# A nanobody at the surface of a PqqD family protein

The starting design is a 122-residue nanobody that lays its CDR3 loop along a strand of its target, a PqqD family protein from an Alphaproteobacteria bacterium. All structures and binding effects described here are computed predictions, not measurements.

Target sequence: MALLRRNPDMTVTTLEDGTFVVDPSTQAIFYLDTLAGGVWTALAEPMSAADLEALLLDAFPDRPRDTIIADLTALLRSMTERGLLLTSSD

Starting nanobody: QVQLVESGGGSVQAGGSLRLSCAASGSTSFIRFMGWYRQAPGKQRELVAAISKGGRINYADFVKGRFTISRDNAKNTVYLQMNSLKPEDTAVYYCKAISYEGRPFSEVEIYWGQGTQVTVSS

Co-folded model of the target and the binder:
Amino acid sequence: MALLRRNPDMTVTTLEDGTFVVDPSTQAIFYLDTLAGGVWTALAEPMSAADLEALLLDAFPDRPRDTIIADLTALLRSMTERGLLLTSSD
Amino acid sequence: QVQLVESGGGSVQAGGSLRLSCAASGSTSFIRFMGWYRQAPGKQRELVAAISKGGRINYADFVKGRFTISRDNAKNTVYLQMNSLKPEDTAVYYCKAISYEGRPFSEVEIYWGQGTQVTVSS
């Protein structure tokens, strides 16, 4: 089972408008809303996508489950494509 | 993309006033912050004042009530009213805009103007 983890090279700054992640190698800056910021926080330790899904479903019980799952799937793909998240595979 | 054009710089004697303008054009709908930075010769660029789309304002400590930032949302323009100018305010003043979409995850775009010179003589 693949684990997702934060890219350790990224730095995080919380501002009044949200969470911002900086890639120091490119100076790219990414904005994370409450959902994405929550995923980043949860990944203080590596987690599988399935574990993240379960965590978010518990955290947002009054949101539609299918919406949470779809949003998380798209989010994890985007964050991984831009290098914020890493996957471990053996 | 966003273009920023500064105007209103010039020379003034100490104690005088200047009003800087920065007009944003292009893809301006996702601009979240605009503000003013300055850079004196041999120094790093430093924040002067910033204003959010919602009107929240942040001033550097050295401003001490002498400068006022304001925004005309209809014109996508920010202004810096600079009063009680001192020789240490001499610098190139740069407009900055910060833009990002309201999606859960998006890249932040930072735009700078070319700068306008402010010179305060004693």

Numbering is sequential along each chain rather than following an antibody scheme. Binder Pro104, Ser106 and Val108 form backbone hydrogen bonds with target Asp33, Tyr31 and Ile29, respectively. Binder Phe105 occupies a largely hydrophobic pocket between that strand and a helix, while Phe33, Arg56 and Tyr100 meet the target's acidic loop, containing Glu16 and Asp17.

Each variant makes swaps in the best nanobody so far, the incumbent, and is compared with it.

## CDR3 and the target strand

What happens when CDR3 changes tyrosine 100 to phenylalanine, phenylalanine 105 to tyrosine, serine 106 to arginine and glutamate 107 to glutamine?

Prediction: Computed binding goes down sharply, and no reliable pose emerges. The swaps remove the groups that hydrogen-bonded to target Asp17 and formed a salt bridge with target Arg82, and add a hydroxyl to the ring that filled the pocket. Any of these could contribute.

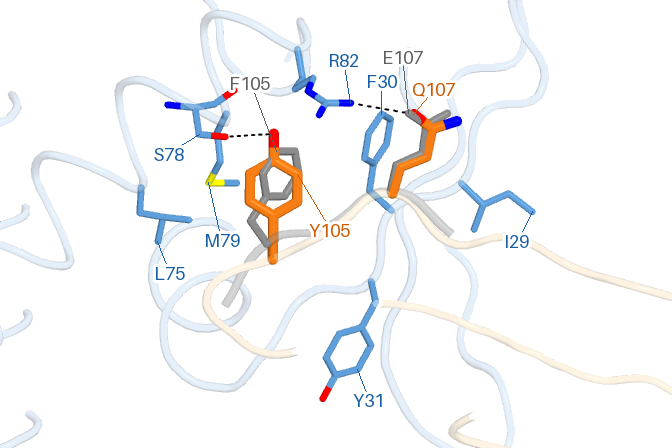
Phenylalanine 105 to tyrosine and glutamate 107 to glutamine near target Phe30 and Arg82, with old side chains gray, new ones orange and target residues blue. Each close-up shows one of several predicted models, with close polar atoms joined by dashes; a bond that most other predictions lack is treated as absent in the text.

How does serine 106 to glutamine fare with valine 108 to aspartate?

Prediction: This is a far poorer predicted binder, with no dependable placement. Binder Val108 lay against target Phe20, Ile29, Phe30 and Tyr31, a hydrophobic patch where a carboxylate would probably lose water without gaining a partner.

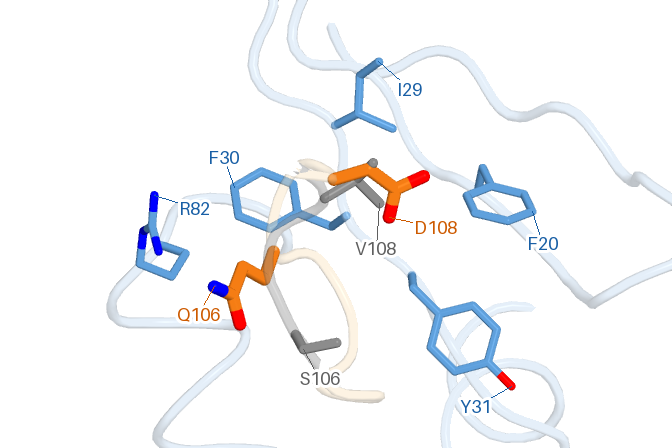
Valine 108 to aspartate and serine 106 to glutamine, overlaid on the earlier pose beside target Phe20, Ile29 and Tyr31.

What about tyrosine 100 to leucine with valine 108 to methionine?

Prediction: The modelled interaction gets much weaker, and the pose becomes uncertain. Both original residues rested on target Phe20 and Tyr31. Their replacements are hydrophobic, which suggests that this patch also demands a particular shape.

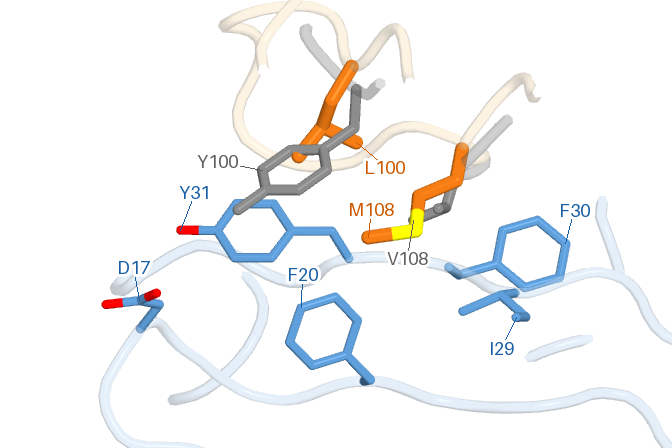
Valine 108 to methionine and tyrosine 100 to leucine near target Asp17, Phe20 and Tyr31.

## The acidic loop and its surroundings

What follows from arginine 56 to serine in CDR2 and isoleucine 110 to aspartate in CDR3?

Prediction: The variant is predicted to bind more weakly. Binder Arg56 formed salt bridges with target Glu16 and Asp17, whereas the short, neutral serine only grazes Glu16. Position 110 also loses its faint contact with target Ile29. Lost charge pairing is the likelier cause, though it is not isolated.

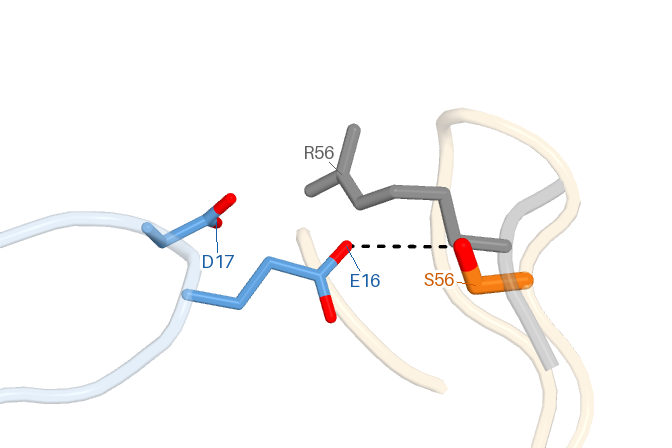
Arginine 56 to serine beside target Glu16 and Asp17.

How do tyrosine 100 to phenylalanine and isoleucine 110 to leucine affect the complex?

Prediction: They are predicted to destabilize it. Binder Phe100 still lies against target Phe20 and Tyr31 but lacks the hydroxyl that bonded to Asp17. Binder Leu110 makes fuller contact with target Ile29. The missing hydroxyl may be responsible, although the leucine could carry its own cost.

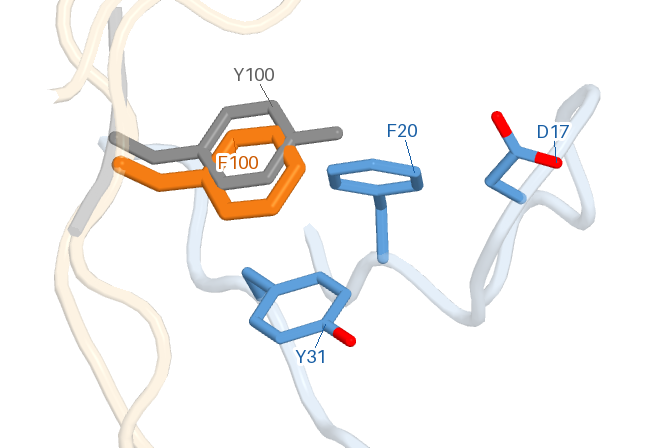
Tyrosine 100 to phenylalanine among target Asp17, Phe20 and Tyr31.

What is the effect of phenylalanine 33 to arginine in CDR1 with serine 106 to alanine?

Prediction: Computed binding stays about level, and the starting design remains the incumbent. Binder position 33 trades packing against target Asp17 for a salt bridge with Glu16, perhaps an even exchange. Binder Ala106 keeps the backbone bond to target Tyr31, which needs no side-chain hydroxyl.

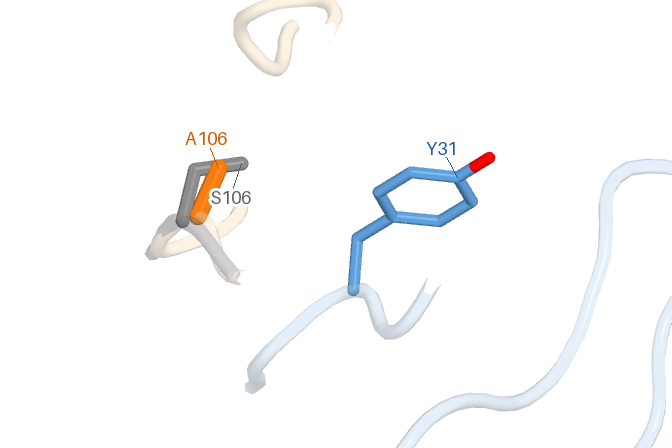
Serine 106 to alanine opposite target Tyr31.

## The pocket and its rim

How does phenylalanine 33 to glutamate fare alongside phenylalanine 105 to leucine?

Prediction: This is a better predicted binder, and both swaps carry forward. Binder Phe105 touched target Phe30, Leu32, Leu75, Ser78, Met79, Arg82 and Leu84; leucine keeps Phe30, Leu32, Ser78 and Met79. Binder Glu33 gives up the contact with target Asp17. Reduced contact does not explain a gain, though leucine may fit the pocket with less strain.

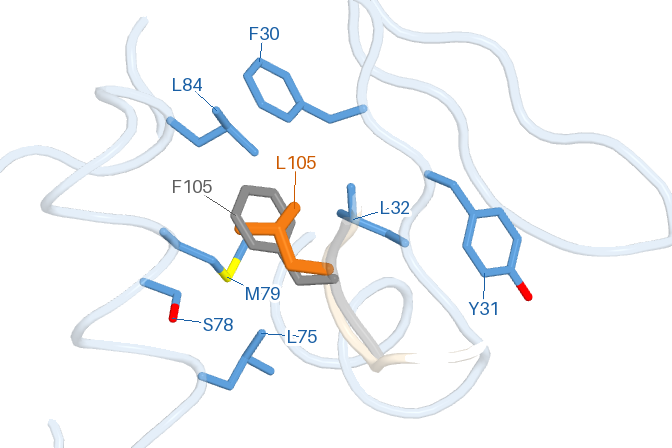
Phenylalanine 105 to leucine among target Phe30, Leu32, Ser78 and Met79.

What do arginine 103 to methionine and proline 104 to glutamine do in CDR3?

Prediction: Computed binding goes down. Binder Gln104 keeps the backbone bond to target Asp33, adds hydrogen bonds to Asp33 and the Asp71 backbone, and reaches Leu75. Binder Arg103 skimmed target Tyr31 and Asp33; methionine skims only Asp33. Losing proline's rigidity or arginine's charge may outweigh the new bonds.

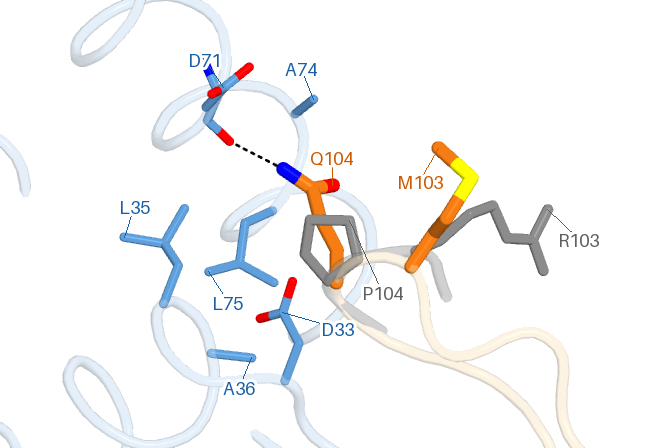
Proline 104 to glutamine and arginine 103 to methionine near target Asp33, Asp71 and Leu75.

What if tyrosine 100 to phenylalanine accompanies leucine 105 to alanine?

Prediction: The variant is predicted to bind far more weakly and cannot be placed with confidence. Alanine probably leaves empty the space leucine filled between target Phe30 and Met79. The hydroxyl that bonded to target Asp17 disappears too, so the blame may be shared.

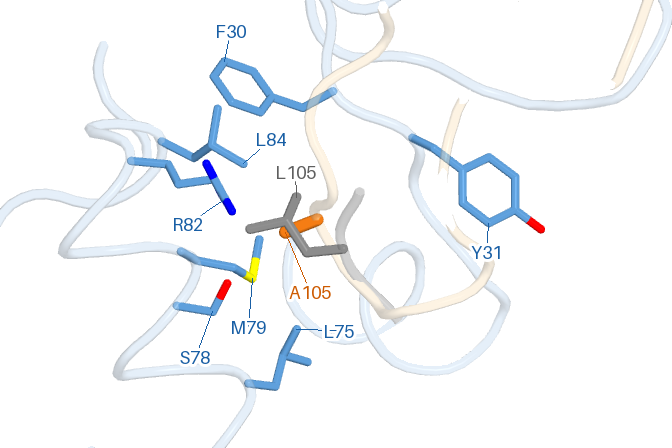
Leucine 105 to alanine facing target Phe30, Ser78 and Met79.

## The aromatic patch

How does the incumbent respond to serine 106 to methionine and valine 108 to leucine?

Prediction: The modelled interaction gets far weaker, leaving no trustworthy pose. These positions paired with the backbone of target Tyr31 and Ile29. Valine favors strand geometry, and longer side chains might disturb that pairing or crowd target Phe20.

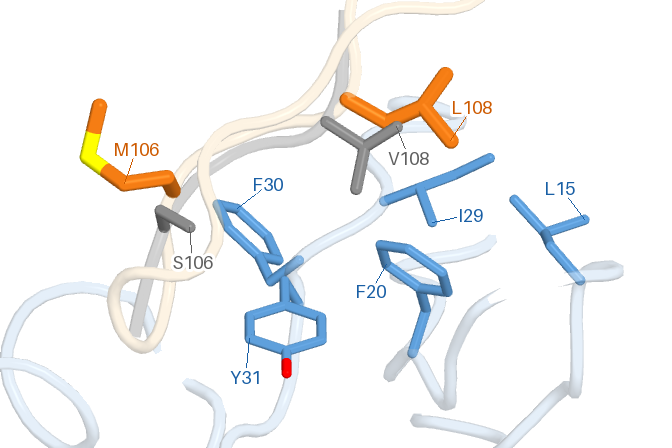
Valine 108 to leucine and serine 106 to methionine beside target Phe20, Ile29 and Tyr31.

What comes of methionine 34 to threonine in CDR1 and glycine 102 to leucine in CDR3?

Prediction: The pair is predicted to stabilize the complex, and both join the incumbent. Binder Gly102 only brushed target Asp33, whereas leucine rests against Tyr31. Covering that aromatic surface plausibly helps. Position 34 has no lasting target contact before or after, but could act indirectly.

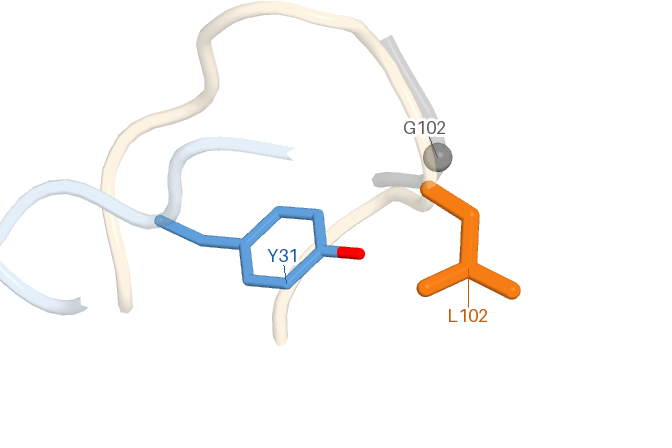
Glycine 102 to leucine beside target Tyr31.

What results from tyrosine 100 to tryptophan, proline 104 to valine, serine 106 to aspartate and glutamate 107 to aspartate?

Prediction: Computed binding goes down steeply, with no convincing pose. In this incumbent, Tyr100 contacts target Phe20 and Tyr31 without the Asp17 hydrogen bond, so that bond appears dispensable. Tryptophan may be too bulky here, and losing proline may loosen the loop at target Asp33, but the four effects cannot be separated.

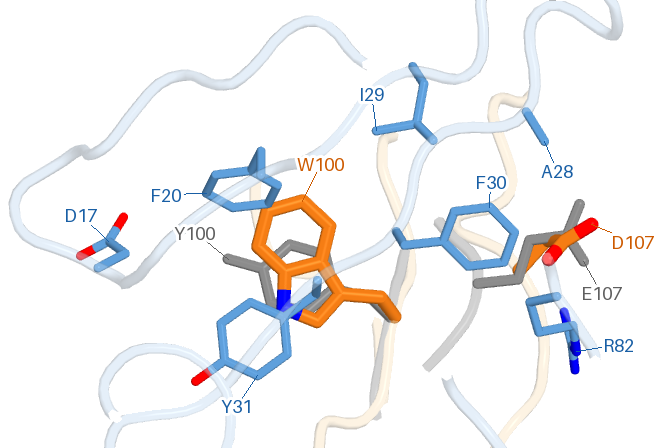
Tyrosine 100 to tryptophan and glutamate 107 to aspartate, overlaid on the earlier pose near target Phe20, Tyr31 and Arg82.

## Along the strand and helix

What happens with leucine 105 to valine and glutamate 107 to methionine?

Prediction: The variant is a much poorer predicted binder and sits differently. Binder Val105 leaves the pocket and merely grazes target Asp33. Binder Met107, lacking glutamate's salt bridge to target Arg82, takes over the pocket contacts with Phe30, Leu32, Ser78 and Met79. Filling the pocket from another position seems a poor substitute.

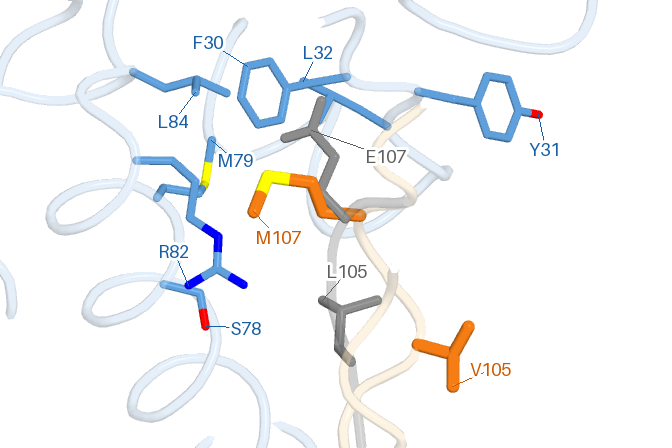
Glutamate 107 to methionine and leucine 105 to valine near target Phe30, Met79 and Arg82, with the old binder overlaid on the new pose.

How about threonine 28 to isoleucine in CDR1 with serine 106 to alanine?

Prediction: The modelled interaction is essentially unchanged, so the incumbent stays. Neither residue at binder position 28 steadily engages the target, and Ala106 again preserves the backbone bond to target Tyr31.

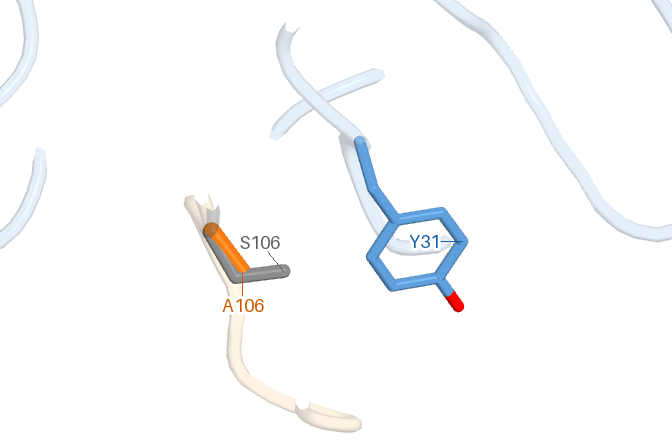
Serine 106 to alanine next to target Tyr31.

What follows from arginine 32 to glutamine in CDR1, isoleucine 57 to threonine in CDR2, serine 106 to alanine and glutamate 107 to aspartate?

Prediction: The variant is predicted to bind more tightly, and all four swaps are kept. Binder Asp107 loses contact with target Phe30 but retains the salt bridge to Arg82, which binder Leu105 now also touches. The shorter acid may draw that arginine over the pocket. Binder Ala106 keeps its backbone bond, and positions 32 and 57 still lack steady contacts; no single swap can be credited.

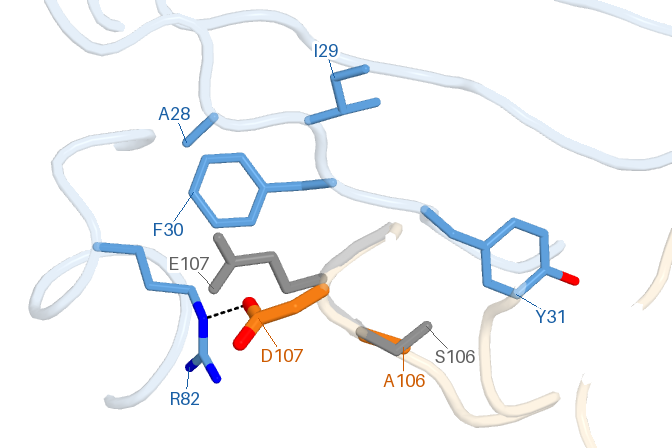
Glutamate 107 to aspartate and serine 106 to alanine near target Phe30, Tyr31 and Arg82.

How do tyrosine 100 to histidine, proline 104 to asparagine, leucine 105 to phenylalanine and valine 108 to phenylalanine fare together?

Prediction: They are predicted to destabilize the complex severely, leaving its geometry unresolved. Phenylalanine at 105 fitted the starting design, so suspicion falls more on the others, particularly a large ring where valine nestled against target Phe20 and Ile29.

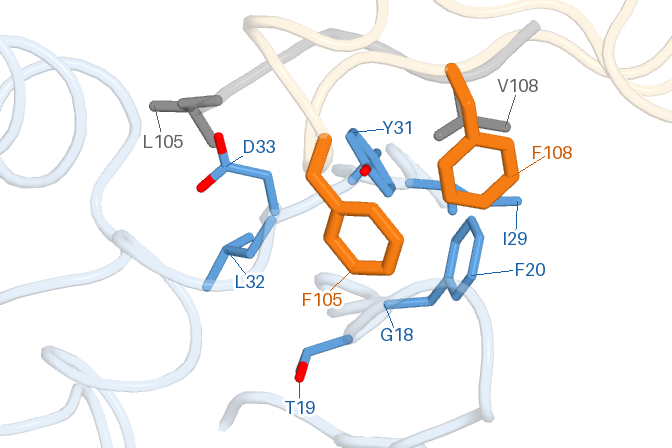
Leucine 105 to phenylalanine and valine 108 to phenylalanine, overlaid on the earlier pose near target Phe20, Ile29 and Leu32.

What do proline 104 to tyrosine and alanine 106 to phenylalanine bring?

Prediction: This is a far poorer predicted binder, without a settled pose. Both compact residues made backbone bonds, to target Asp33 and Tyr31 respectively. Aromatic rings may obstruct the close approach those bonds require.

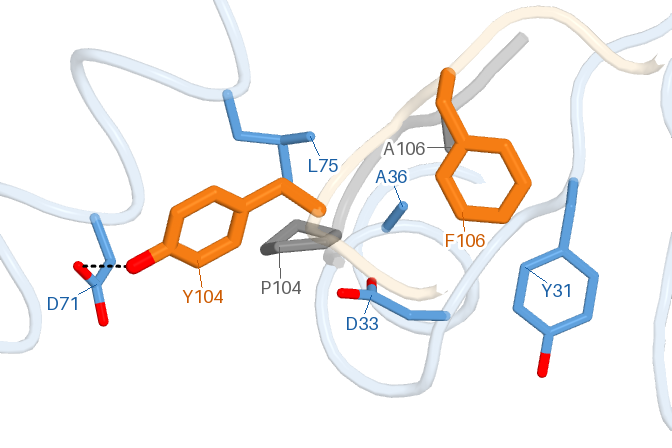
Proline 104 to tyrosine and alanine 106 to phenylalanine near target Tyr31, Asp33 and Leu75.

What if proline 104 to isoleucine is paired with leucine 105 to asparagine?

Prediction: Computed binding goes down greatly, and placement is unreliable. Asparagine is close to leucine in size, but its polar amide probably suits target Phe30, Leu32 and Met79 poorly. Losing proline beside target Asp33 may add to the cost.

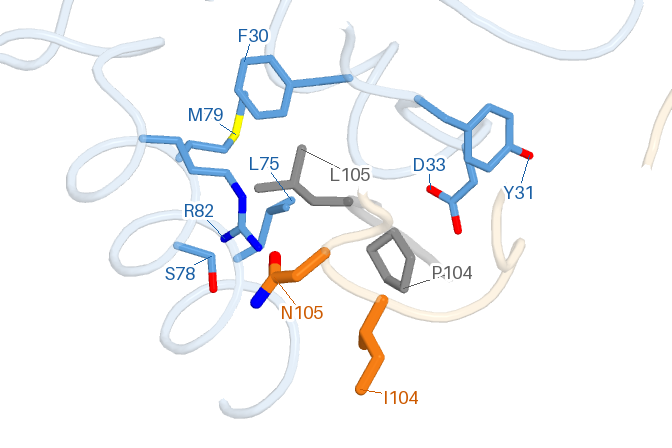
Leucine 105 to asparagine and proline 104 to isoleucine, overlaid on the earlier pose near target Phe30, Asp33 and Met79.

What is the effect of tyrosine 100 to arginine, proline 104 to valine, aspartate 107 to glycine and isoleucine 110 to tryptophan?

Prediction: The variant is predicted to bind much more weakly, with no credible pose. It removes the ring against target Phe20, the proline at target Asp33 and the acid paired with target Arg82, while adding bulk near target Ile29. Several penalties probably combine.

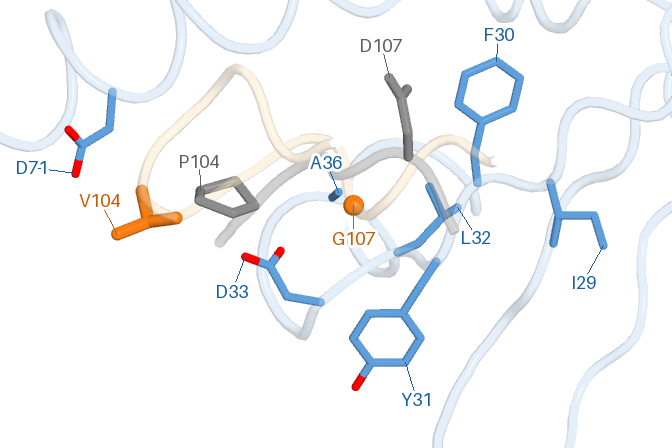
Proline 104 to valine and aspartate 107 to glycine near target Phe30, Tyr31 and Asp33.

## The whole interface

The best design overall is a far better predicted binder than the start, with a confidently modelled interface. Its new residues are Gln32, Glu33, Thr34, Thr57, Leu102, Leu105, Ala106 and Asp107.

Final nanobody: QVQLVESGGGSVQAGGSLRLSCAASGSTSFIQETGWYRQAPGKQRELVAAISKGGRTNYADFVKGRFTISRDNAKNTVYLQMNSLKPEDTAVYYCKAISYELRPLADVEIYWGQGTQVTVSS

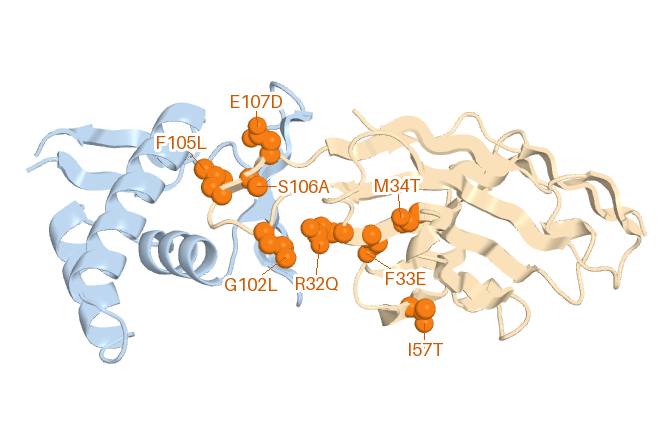
The final complex, with the target pale blue, the binder pale orange and side chains that differ from the start as orange spheres.

The predictions favor a CDR3 that pairs its backbone with target Ile29, Tyr31 and Asp33, using proline at binder position 104, alanine or serine at 106 and valine at 108. The pocket accepts leucine or phenylalanine at binder position 105, with leucine in the better designs. Binder Tyr100 and Leu102 cover the target's aromatic patch around Tyr31. On either side, an acid at binder position 107 meets target Arg82, and binder Arg56 meets the acidic loop.

The predictions disfavor small or polar residues at 105, larger or charged ones at 106 and 108, removal of the charges at 56 and 107, and replacement of Tyr100 or Pro104. Because every variant combined swaps, these preferences remain inferences from recurring patterns.